The binder covers a patch of loops and helices, both polar and hydrophobic, on a putative phosphoesterase or phosphohydrolase from Sphingomonadaceae. It is a 63-residue minibinder with three helices.

Target sequence: MAIHFVADLNFDGNSVRHAHPHGFDHIREMGRRICEVWRARVAADDTVWILGNVGNPVHLAGLPGTKHLVRGTSDPQAWNCLTTRRYASVCDRRVLETPEGTFFLTNDPAAAPEDMRVLHGSARAGWSHPDHVCVSVDRTGWGPISLESILGGSMDVRQAA

Starting binder: SEEEDSEEEFRLESKLWHLGMQIKNTKDPKIRKKLIKEFKKVLKKFQKARGTDDDYESILDAN

Co-folded model of the target and the binder:
Amino acid sequence: MAIHFVADLNFDGNSVRHAHPHGFDHIREMGRRICEVWRARVAADDTVWILGNVGNPVHLAGLPGTKHLVRGTSDPQAWNCLTTRRYASVCDRRVLETPEGTFFLTNDPAAAPEDMRVLHGSARAGWSHPDHVCVSVDRTGWGPISLESILGGSMDVRQAA
Amino acid sequence: SEEEDSEEEFRLESKLWHLGMQIKNTKDPKIRKKLIKEFKKVLKKFQKARGTDDDYESILDAN
């Protein structure tokens, strides 16, 4: 059983704003790629923490793993998110304890505590912090990324040392 | 049919998401109240289509 992180799925979002900057012709193409990578990386008994900005949750249907949502600014209010029954939990922030240590989970890293390791979604341009890792789909290869991979440094979401 | 039921469930779920975003982004309380009424109607249809019967009415009334 592995723990994965991902953010900024933006299912059914705006093609011009969300898809075109990354070379997709249409938001559906981006969404299909996210689902393809998700199925390739996530086992049925794994856990996935989605750190905000899901878009339309209908596209989570059939994706493997137990899903938890930490809401971003583009997500509905928590009560609305709960009605879809796509998530095992919904919150605005989370302190997550794992065998590999404790992490603060948020969409926007500006609200994070100063003295914790942080996993987050999209930050404003120029955001950099030595204890922060961005897990937005464009940083993770278009799908969830395991905690093992994050700690091993096998993706480009970390800033240069 | 199974395909028709899945299409209706997906359509209703998508509508709930759109309504939820409208409710979040609407500042006019009169418009928000109308959106919440519509959300409740769609939610009942969605719960019937999925076979769930959770009571969200008290939560919705608080918002």

Every structure here is predicted, and every binding outcome is inferred from those predictions, not measured. Each variant swaps binder residues in the baseline, the best design so far, and is compared with it.

## Variant 1

Problem: Are Leu16→Thr, Gly20→Tyr and Asp54→Tyr together likely to strengthen binding?

Solution: No, they are predicted to weaken it. In helix 1, Thr16 loses a backbone hydrogen bond to target Asn80, while Tyr20 meets target Pro76. Loop residue 54 trades its salt bridge with target Arg85 for contacts with target Trp79 and Thr83. The binder also shifts, so blame is hard to assign. The starting design remains the baseline.

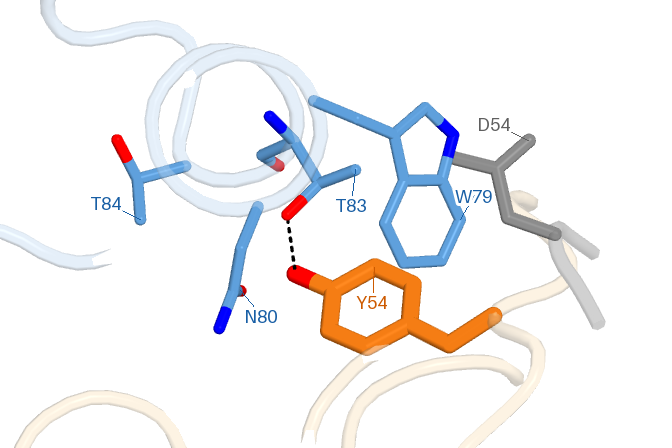
Asp54→Tyr near target Trp79, Asn80, Thr83 and Thr84 (blue), with the old side chain gray, the new one orange and the old binder overlaid on the new pose. Dashes in these pictures mark polar contacts in a single prediction; the discussion ignores those that don't recur across predictions.

## Variant 2

Problem: Does Glu13→Tyr give the target a stronger partner?

Solution: No, a far weaker one is predicted. Glu13, in helix 1, rests against target Val58 and Thr84 and forms a salt bridge with target Arg86. With tyrosine the binder cannot be placed reliably, perhaps because the charge is gone and the ring is too bulky.

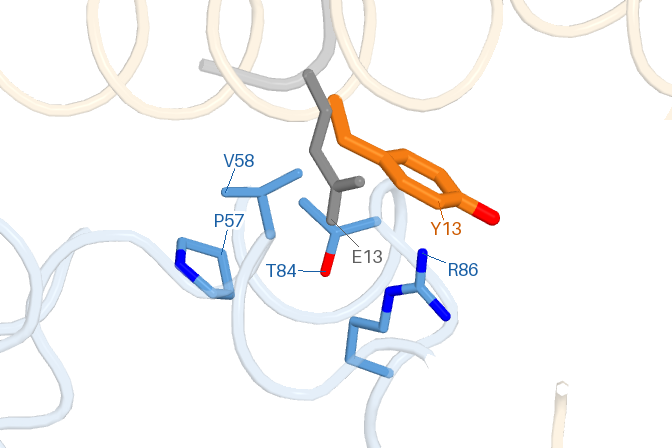
Glu13→Tyr beside target Pro57, Val58, Thr84 and Arg86.

## Variant 3

Problem: Is Glu13→Ile an upgrade over the baseline?

Solution: No, it is a predicted downgrade. Isoleucine keeps the packing against target Val58 and Thr84 and adds target Pro57, but cannot pair with the arginine. Hydrophobic contact apparently does not make up for the salt bridge.

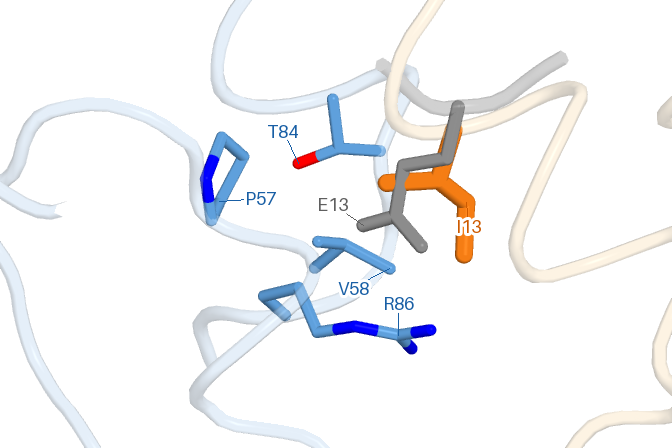
Glu13→Ile beside target Pro57, Val58, Thr84 and Arg86.

## Variant 4

Problem: Is binding preserved with Thr52→Gln?

Solution: Yes, predicted binding is essentially preserved. Loop residue Thr52 only grazes target Arg85, whereas the longer glutamine lies against it and forms a hydrogen bond. Binder Leu43 and Ile59 lose packing, which may offset the gain. The swap is not kept.

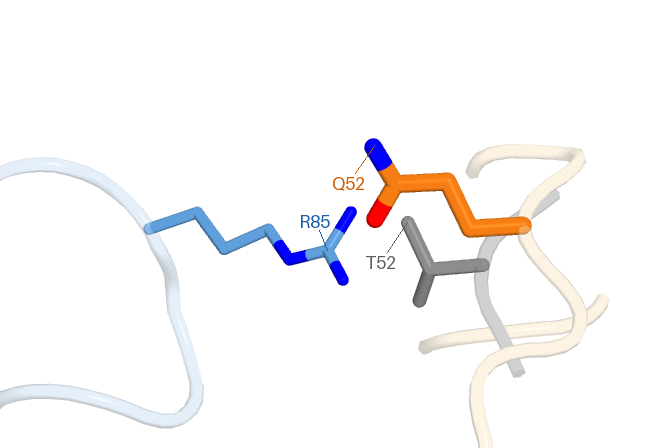
Thr52→Gln next to target Arg85.

## Variant 5

Problem: What do Phe10→Met, Phe39→Tyr and Phe46→Thr do to binding?

Solution: Nothing notable; computed binding holds steady. Met10 in helix 1 keeps target Val58 but loses target Ala61. In helix 2, Tyr39 adds hydrogen bonds to target Asn80 and Thr83, while Thr46 gives up only marginal contacts. Gains and losses may cancel, and the baseline stands.

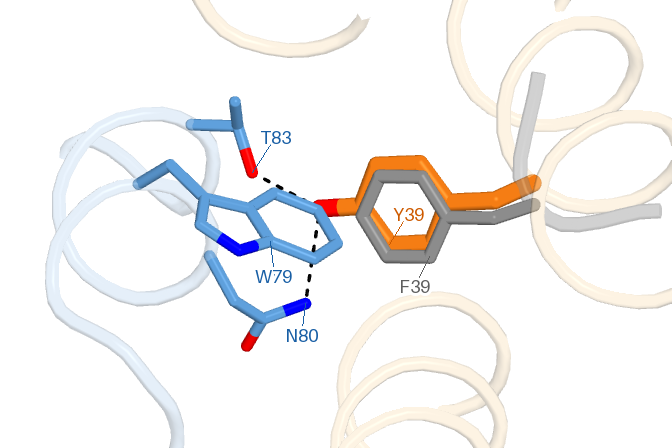
Phe39→Tyr with target Trp79, Asn80 and Thr83.

## Variant 6

Problem: Can I order Gly20→Ser without worrying about losing binding?

Solution: No, predicted binding drops sharply, and no dependable complex emerges. Gly20 in helix 1 just brushes target Pro76 and Asn80. Having no side chain may let the helix lie close, which would also fit the shift seen in the Tyr20 variant.

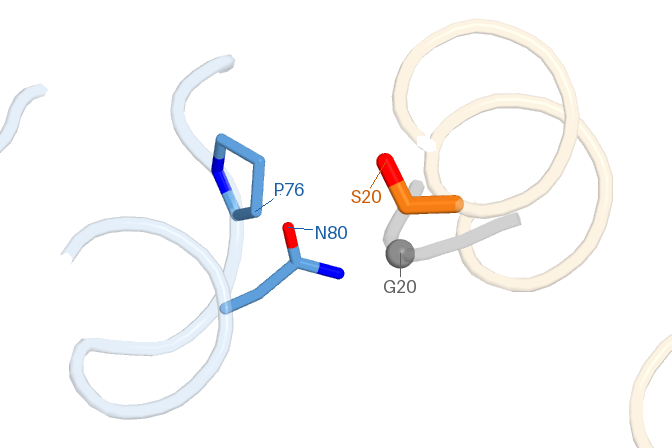
Gly20→Ser near target Pro76 and Asn80.

## Variant 7

Problem: Are Glu13→Val, Trp17→Thr and Phe46→Thr likely to strengthen binding?

Solution: No, they are predicted to weaken it greatly, leaving the binder's position uncertain. In the baseline, Trp17 of helix 1 spreads over target Gly55, Asn56, Pro57 and Pro76 and hydrogen-bonds to that glycine's backbone. Threonine is too small to cover this surface, but the acid at 13 disappears too, so the effects cannot be separated.

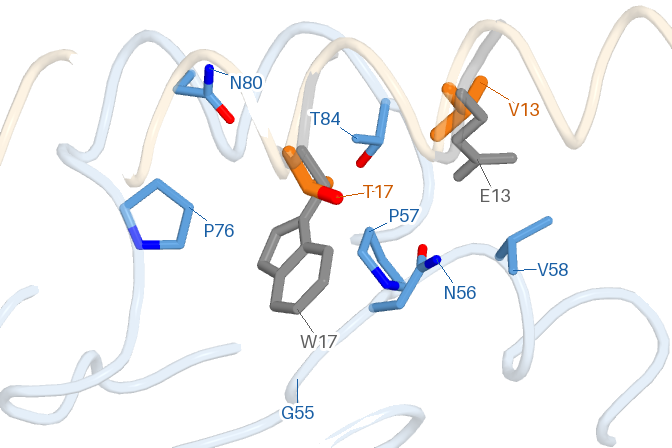
Trp17→Thr and Glu13→Val, overlaid on the earlier pose, near target Gly55, Asn56, Pro57, Val58 and Pro76.

## Variant 8

Problem: Does Ile36→Phe give the target a stronger partner?

Solution: Yes, a stronger partner is predicted. Ile36 in helix 2 makes no lasting contact, but phenylalanine reaches target Trp79. Covering more of that large aromatic side chain plausibly outweighs the lost contact between binder Leu43 and target Thr83. This variant becomes the baseline.

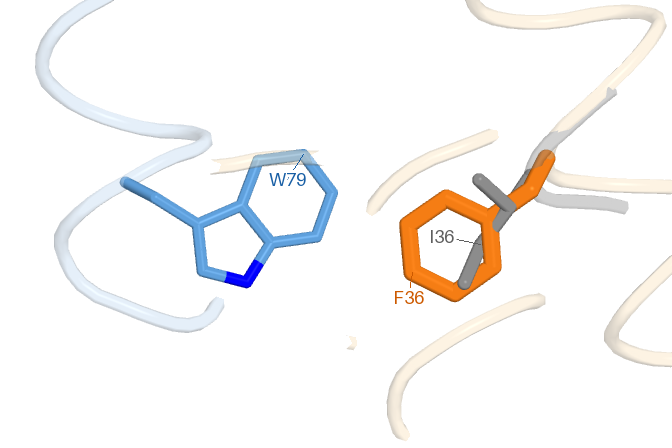
Ile36→Phe beside target Trp79.

## Variant 9

Problem: Is Lys41→Glu an upgrade over the baseline?

Solution: No, it is a predicted sideways move. Neither residue engages the target from this helix 2 position, which probably explains why reversing the charge matters so little. Lys41 stays.

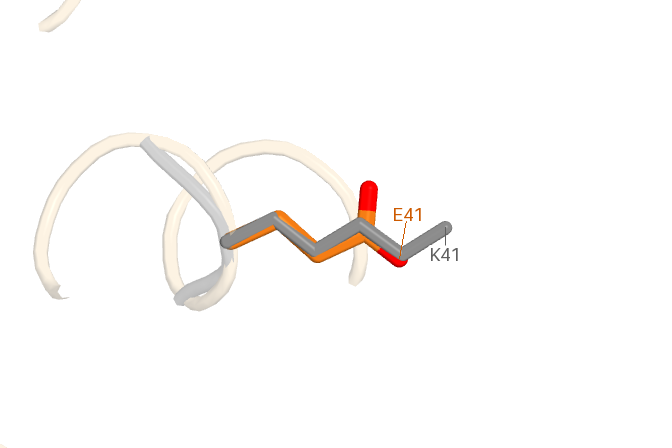
Lys41→Glu, with no target residue near enough to draw.

## Variant 10

Problem: Is binding preserved with Asn63→Ala?

Solution: Yes, modelled binding is essentially preserved. The binder's last residue touches target Trp79 either way, so its amide seems dispensable. The baseline is unchanged.

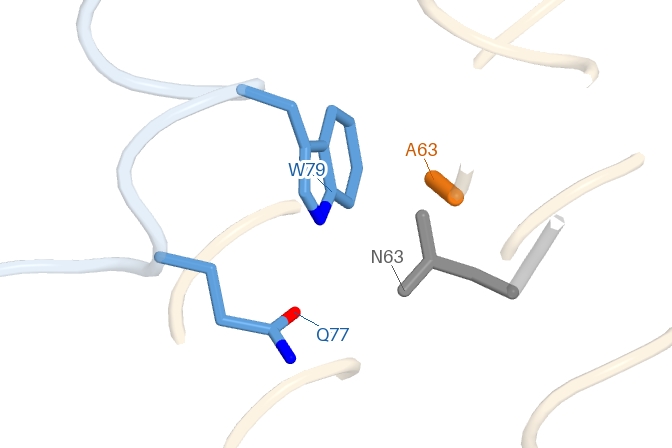
Asn63→Ala near target Gln77 and Trp79.

## Variant 11

Problem: What do Leu16→Phe, Phe36→Met and Leu60→Met do to binding?

Solution: They greatly weaken predicted binding. Phe16 keeps the backbone hydrogen bond to target Asn80 and adds packing there, but neither Met36 nor Met60, in helix 3, holds contact with target Trp79. Thinner cover on the tryptophan may contribute, as may extra bulk at 16.

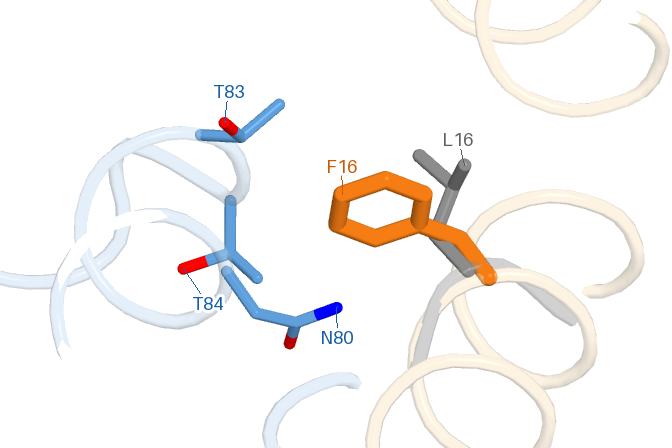
Leu16→Phe with target Asn80, Thr83 and Thr84.

## Variant 12

Problem: Can I order Ile23→Lys without risking a loss of binding?

Solution: No, binding is expected to fall steeply. Both side chains reach from helix 1 to target Trp79, so the contacts alone do not explain it. One possibility is the cost of partly burying a charge where isoleucine offers a nonpolar surface.

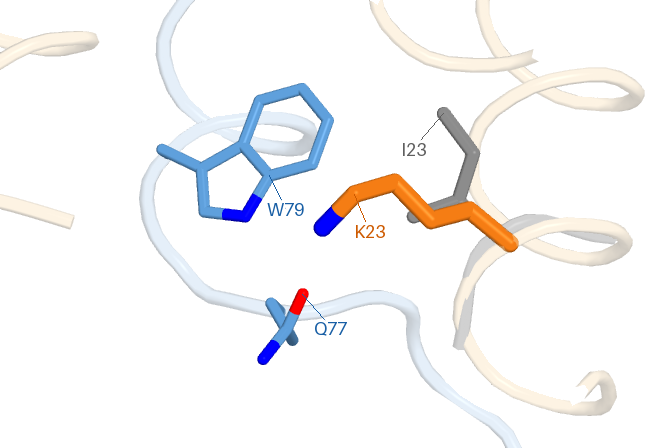
Ile23→Lys beside target Gln77 and Trp79.

## Variant 13

Problem: Is Lys24→Ala likely to strengthen binding?

Solution: No, it is predicted to weaken it. Lys24 in helix 1 hydrogen-bonds to the backbone of target Thr73 and Asp75 and lies on target Pro76; alanine merely skims target Gln77. Those interactions seem to be worth more than relief from the like charge of nearby target Arg71.

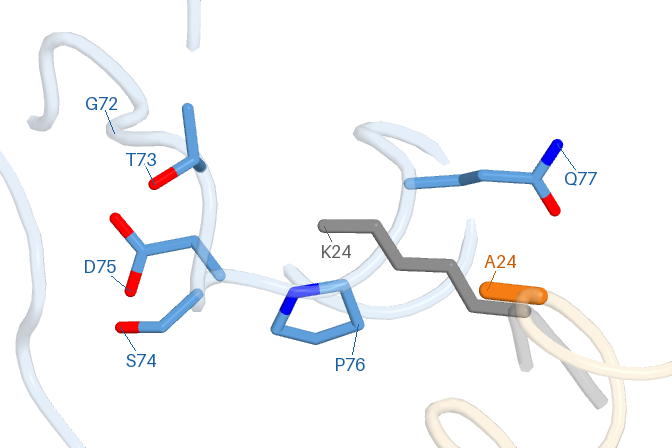
Lys24→Ala along target residues Gly72 to Gln77.

## Variant 14

Problem: Do Glu13→Gly, Asp54→Ala and Tyr56→Trp give the target a stronger partner?

Solution: No, a weaker one is predicted. The salt bridges to target Arg86 and Arg85 vanish. In helix 3, Trp56 loses the tyrosine's hydrogen bond to the target Leu82 backbone and its packing on target Thr83. The result fits the earlier swaps at 13, though any of these changes could contribute.

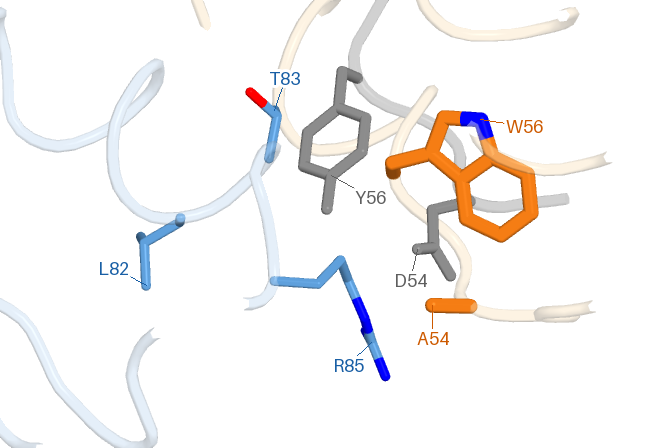
Tyr56→Trp and Asp54→Ala near target Leu82, Thr83 and Arg85.

## Variant 15

Problem: Is combining Phe36→Ile, Leu60→Glu and Asn63→Asp an upgrade?

Solution: No, it is computed to be a sideways move. Each swapped position lets go of target Trp79, and binder Asp54 loses its salt bridge. The contacts do not explain this tolerance, particularly given the earlier gain from Phe36. The baseline keeps its phenylalanine and takes none of these swaps.

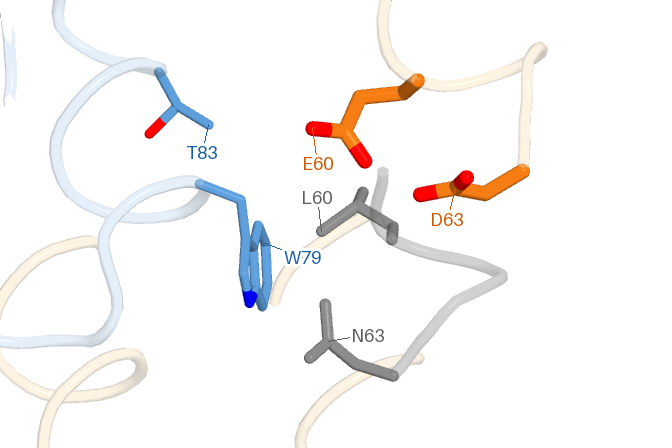
Asn63→Asp and Leu60→Glu near target Trp79 and Thr83, with the old binder overlaid on the new pose.

## Variant 16

Problem: Is binding preserved with Glu13→Gln, Leu16→Ile and Ile23→Leu?

Solution: No, predicted binding is reduced. Ile16 retains the backbone hydrogen bond to target Asn80, and Leu23 still meets target Trp79. Gln13 hydrogen-bonds to target Arg86 and the target Thr84 backbone, but a neutral amide cannot form a salt bridge. The missing charge is a plausible cause, though not isolated here.

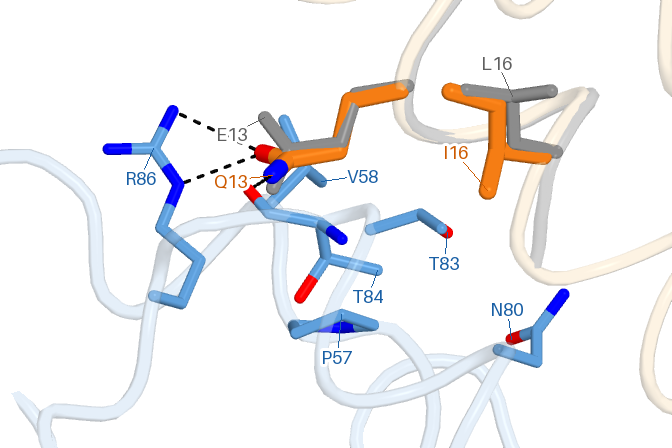
Glu13→Gln and Leu16→Ile with target Val58, Asn80, Thr84 and Arg86.

## Variant 17

Problem: What do Phe39→Ala, Asp54→Ser and Asn63→Asp do to binding?

Solution: Nothing notable; predicted binding holds steady. Ala39 gives up most of the ring's contact with target Trp79, Asn80 and Thr83, Ser54 loses the bridge to target Arg85, and Asp63 leaves the tryptophan. These contacts appear expendable, although binder Leu43 may compensate by meeting target Thr83. The baseline stands.

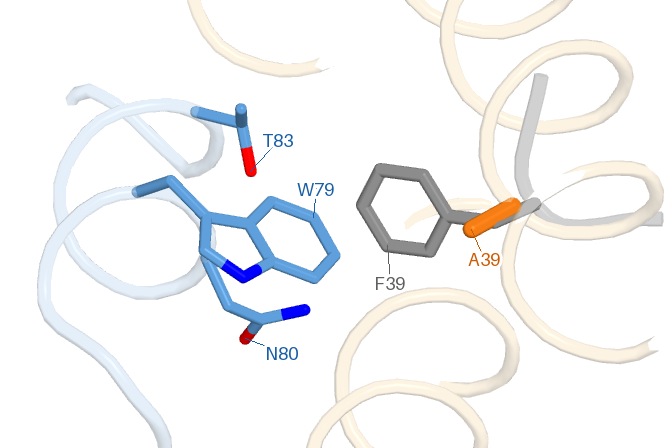
Phe39→Ala with target Trp79, Asn80 and Thr83.

## Variant 18

Problem: Can I order Glu13→Gln, Leu16→Ile and Phe36→Tyr together without losing binding?

Solution: No, binding is expected to drop. Tyr36 still rests on target Trp79 and Ile16 keeps its backbone hydrogen bond, while Gln13 again exchanges the salt bridge for hydrogen bonds. Suspicion falls on the swaps shared with variant 16, without separating them.

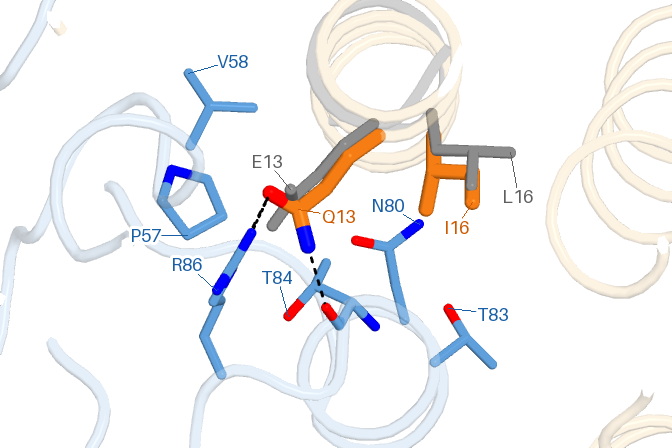
Glu13→Gln and Leu16→Ile near target Val58, Asn80, Thr84 and Arg86.

## Variant 19

Problem: Are Ser14→Thr, Thr52→Trp and Asn63→Ala likely to strengthen binding?

Solution: Yes, predicted binding improves. Thr14 in helix 1 keeps the hydrogen bond to target Asn56 and, with its extra methyl group, also packs there. Trp52 lays a broad ring against target Thr84 and Arg85, where threonine has no stable contact. Ala63 still touches target Trp79 and is neutral alone, so the gain probably comes from 14, 52 or both. All three swaps are kept.

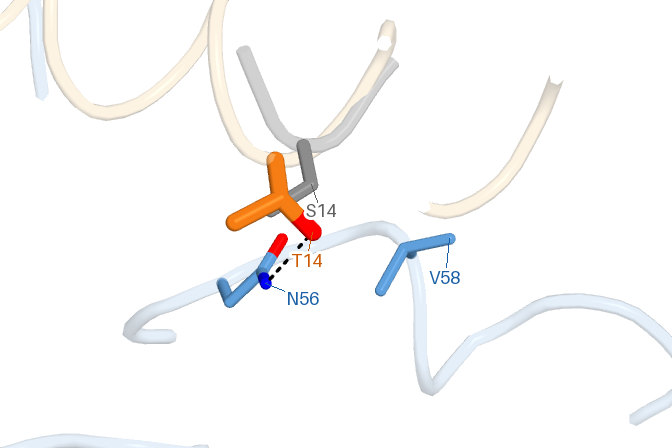
Ser14→Thr beside target Asn56 and Val58.

## What the target wants

The best design overall is variant 19, which carries Ser14→Thr, Ile36→Phe, Thr52→Trp and Asn63→Ala. Its interface is modelled with confidence, and it is predicted to bind better than the start.

Final binder: SEEEDSEEEFRLETKLWHLGMQIKNTKDPKIRKKLFKEFKKVLKKFQKARGWDDDYESILDAA

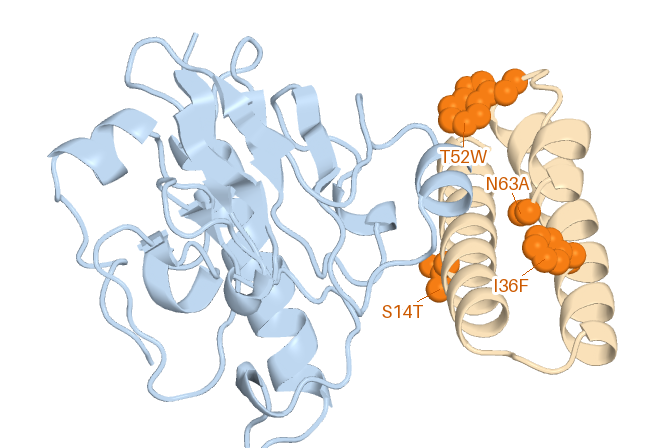
The final complex, with the target pale blue, the binder pale orange and side chains that differ from the start as orange spheres.

The predictions favor a binder anchored by helix 1: glutamate at 13 to pair with target Arg86, glycine at 20 where space seems tight, and lysine at 24 to hydrogen-bond to the target's loop backbone. Trp17 makes broad contact and looks worth keeping, though it is never swapped alone.

Around target Trp79, they favor nonpolar side chains, with isoleucine at 23 and phenylalanine at 36, although the latter's benefit seems to depend on context. Threonine at 14 and tryptophan at 52 add packing and are favored in combination. Binder positions 39, 41 and 63 are more forgiving, and the salt bridge from 54 appears optional.

The predictions argue against removing the acid at 13, adding even a small side chain at 20, placing lysine at 23 or trimming Lys24 to alanine.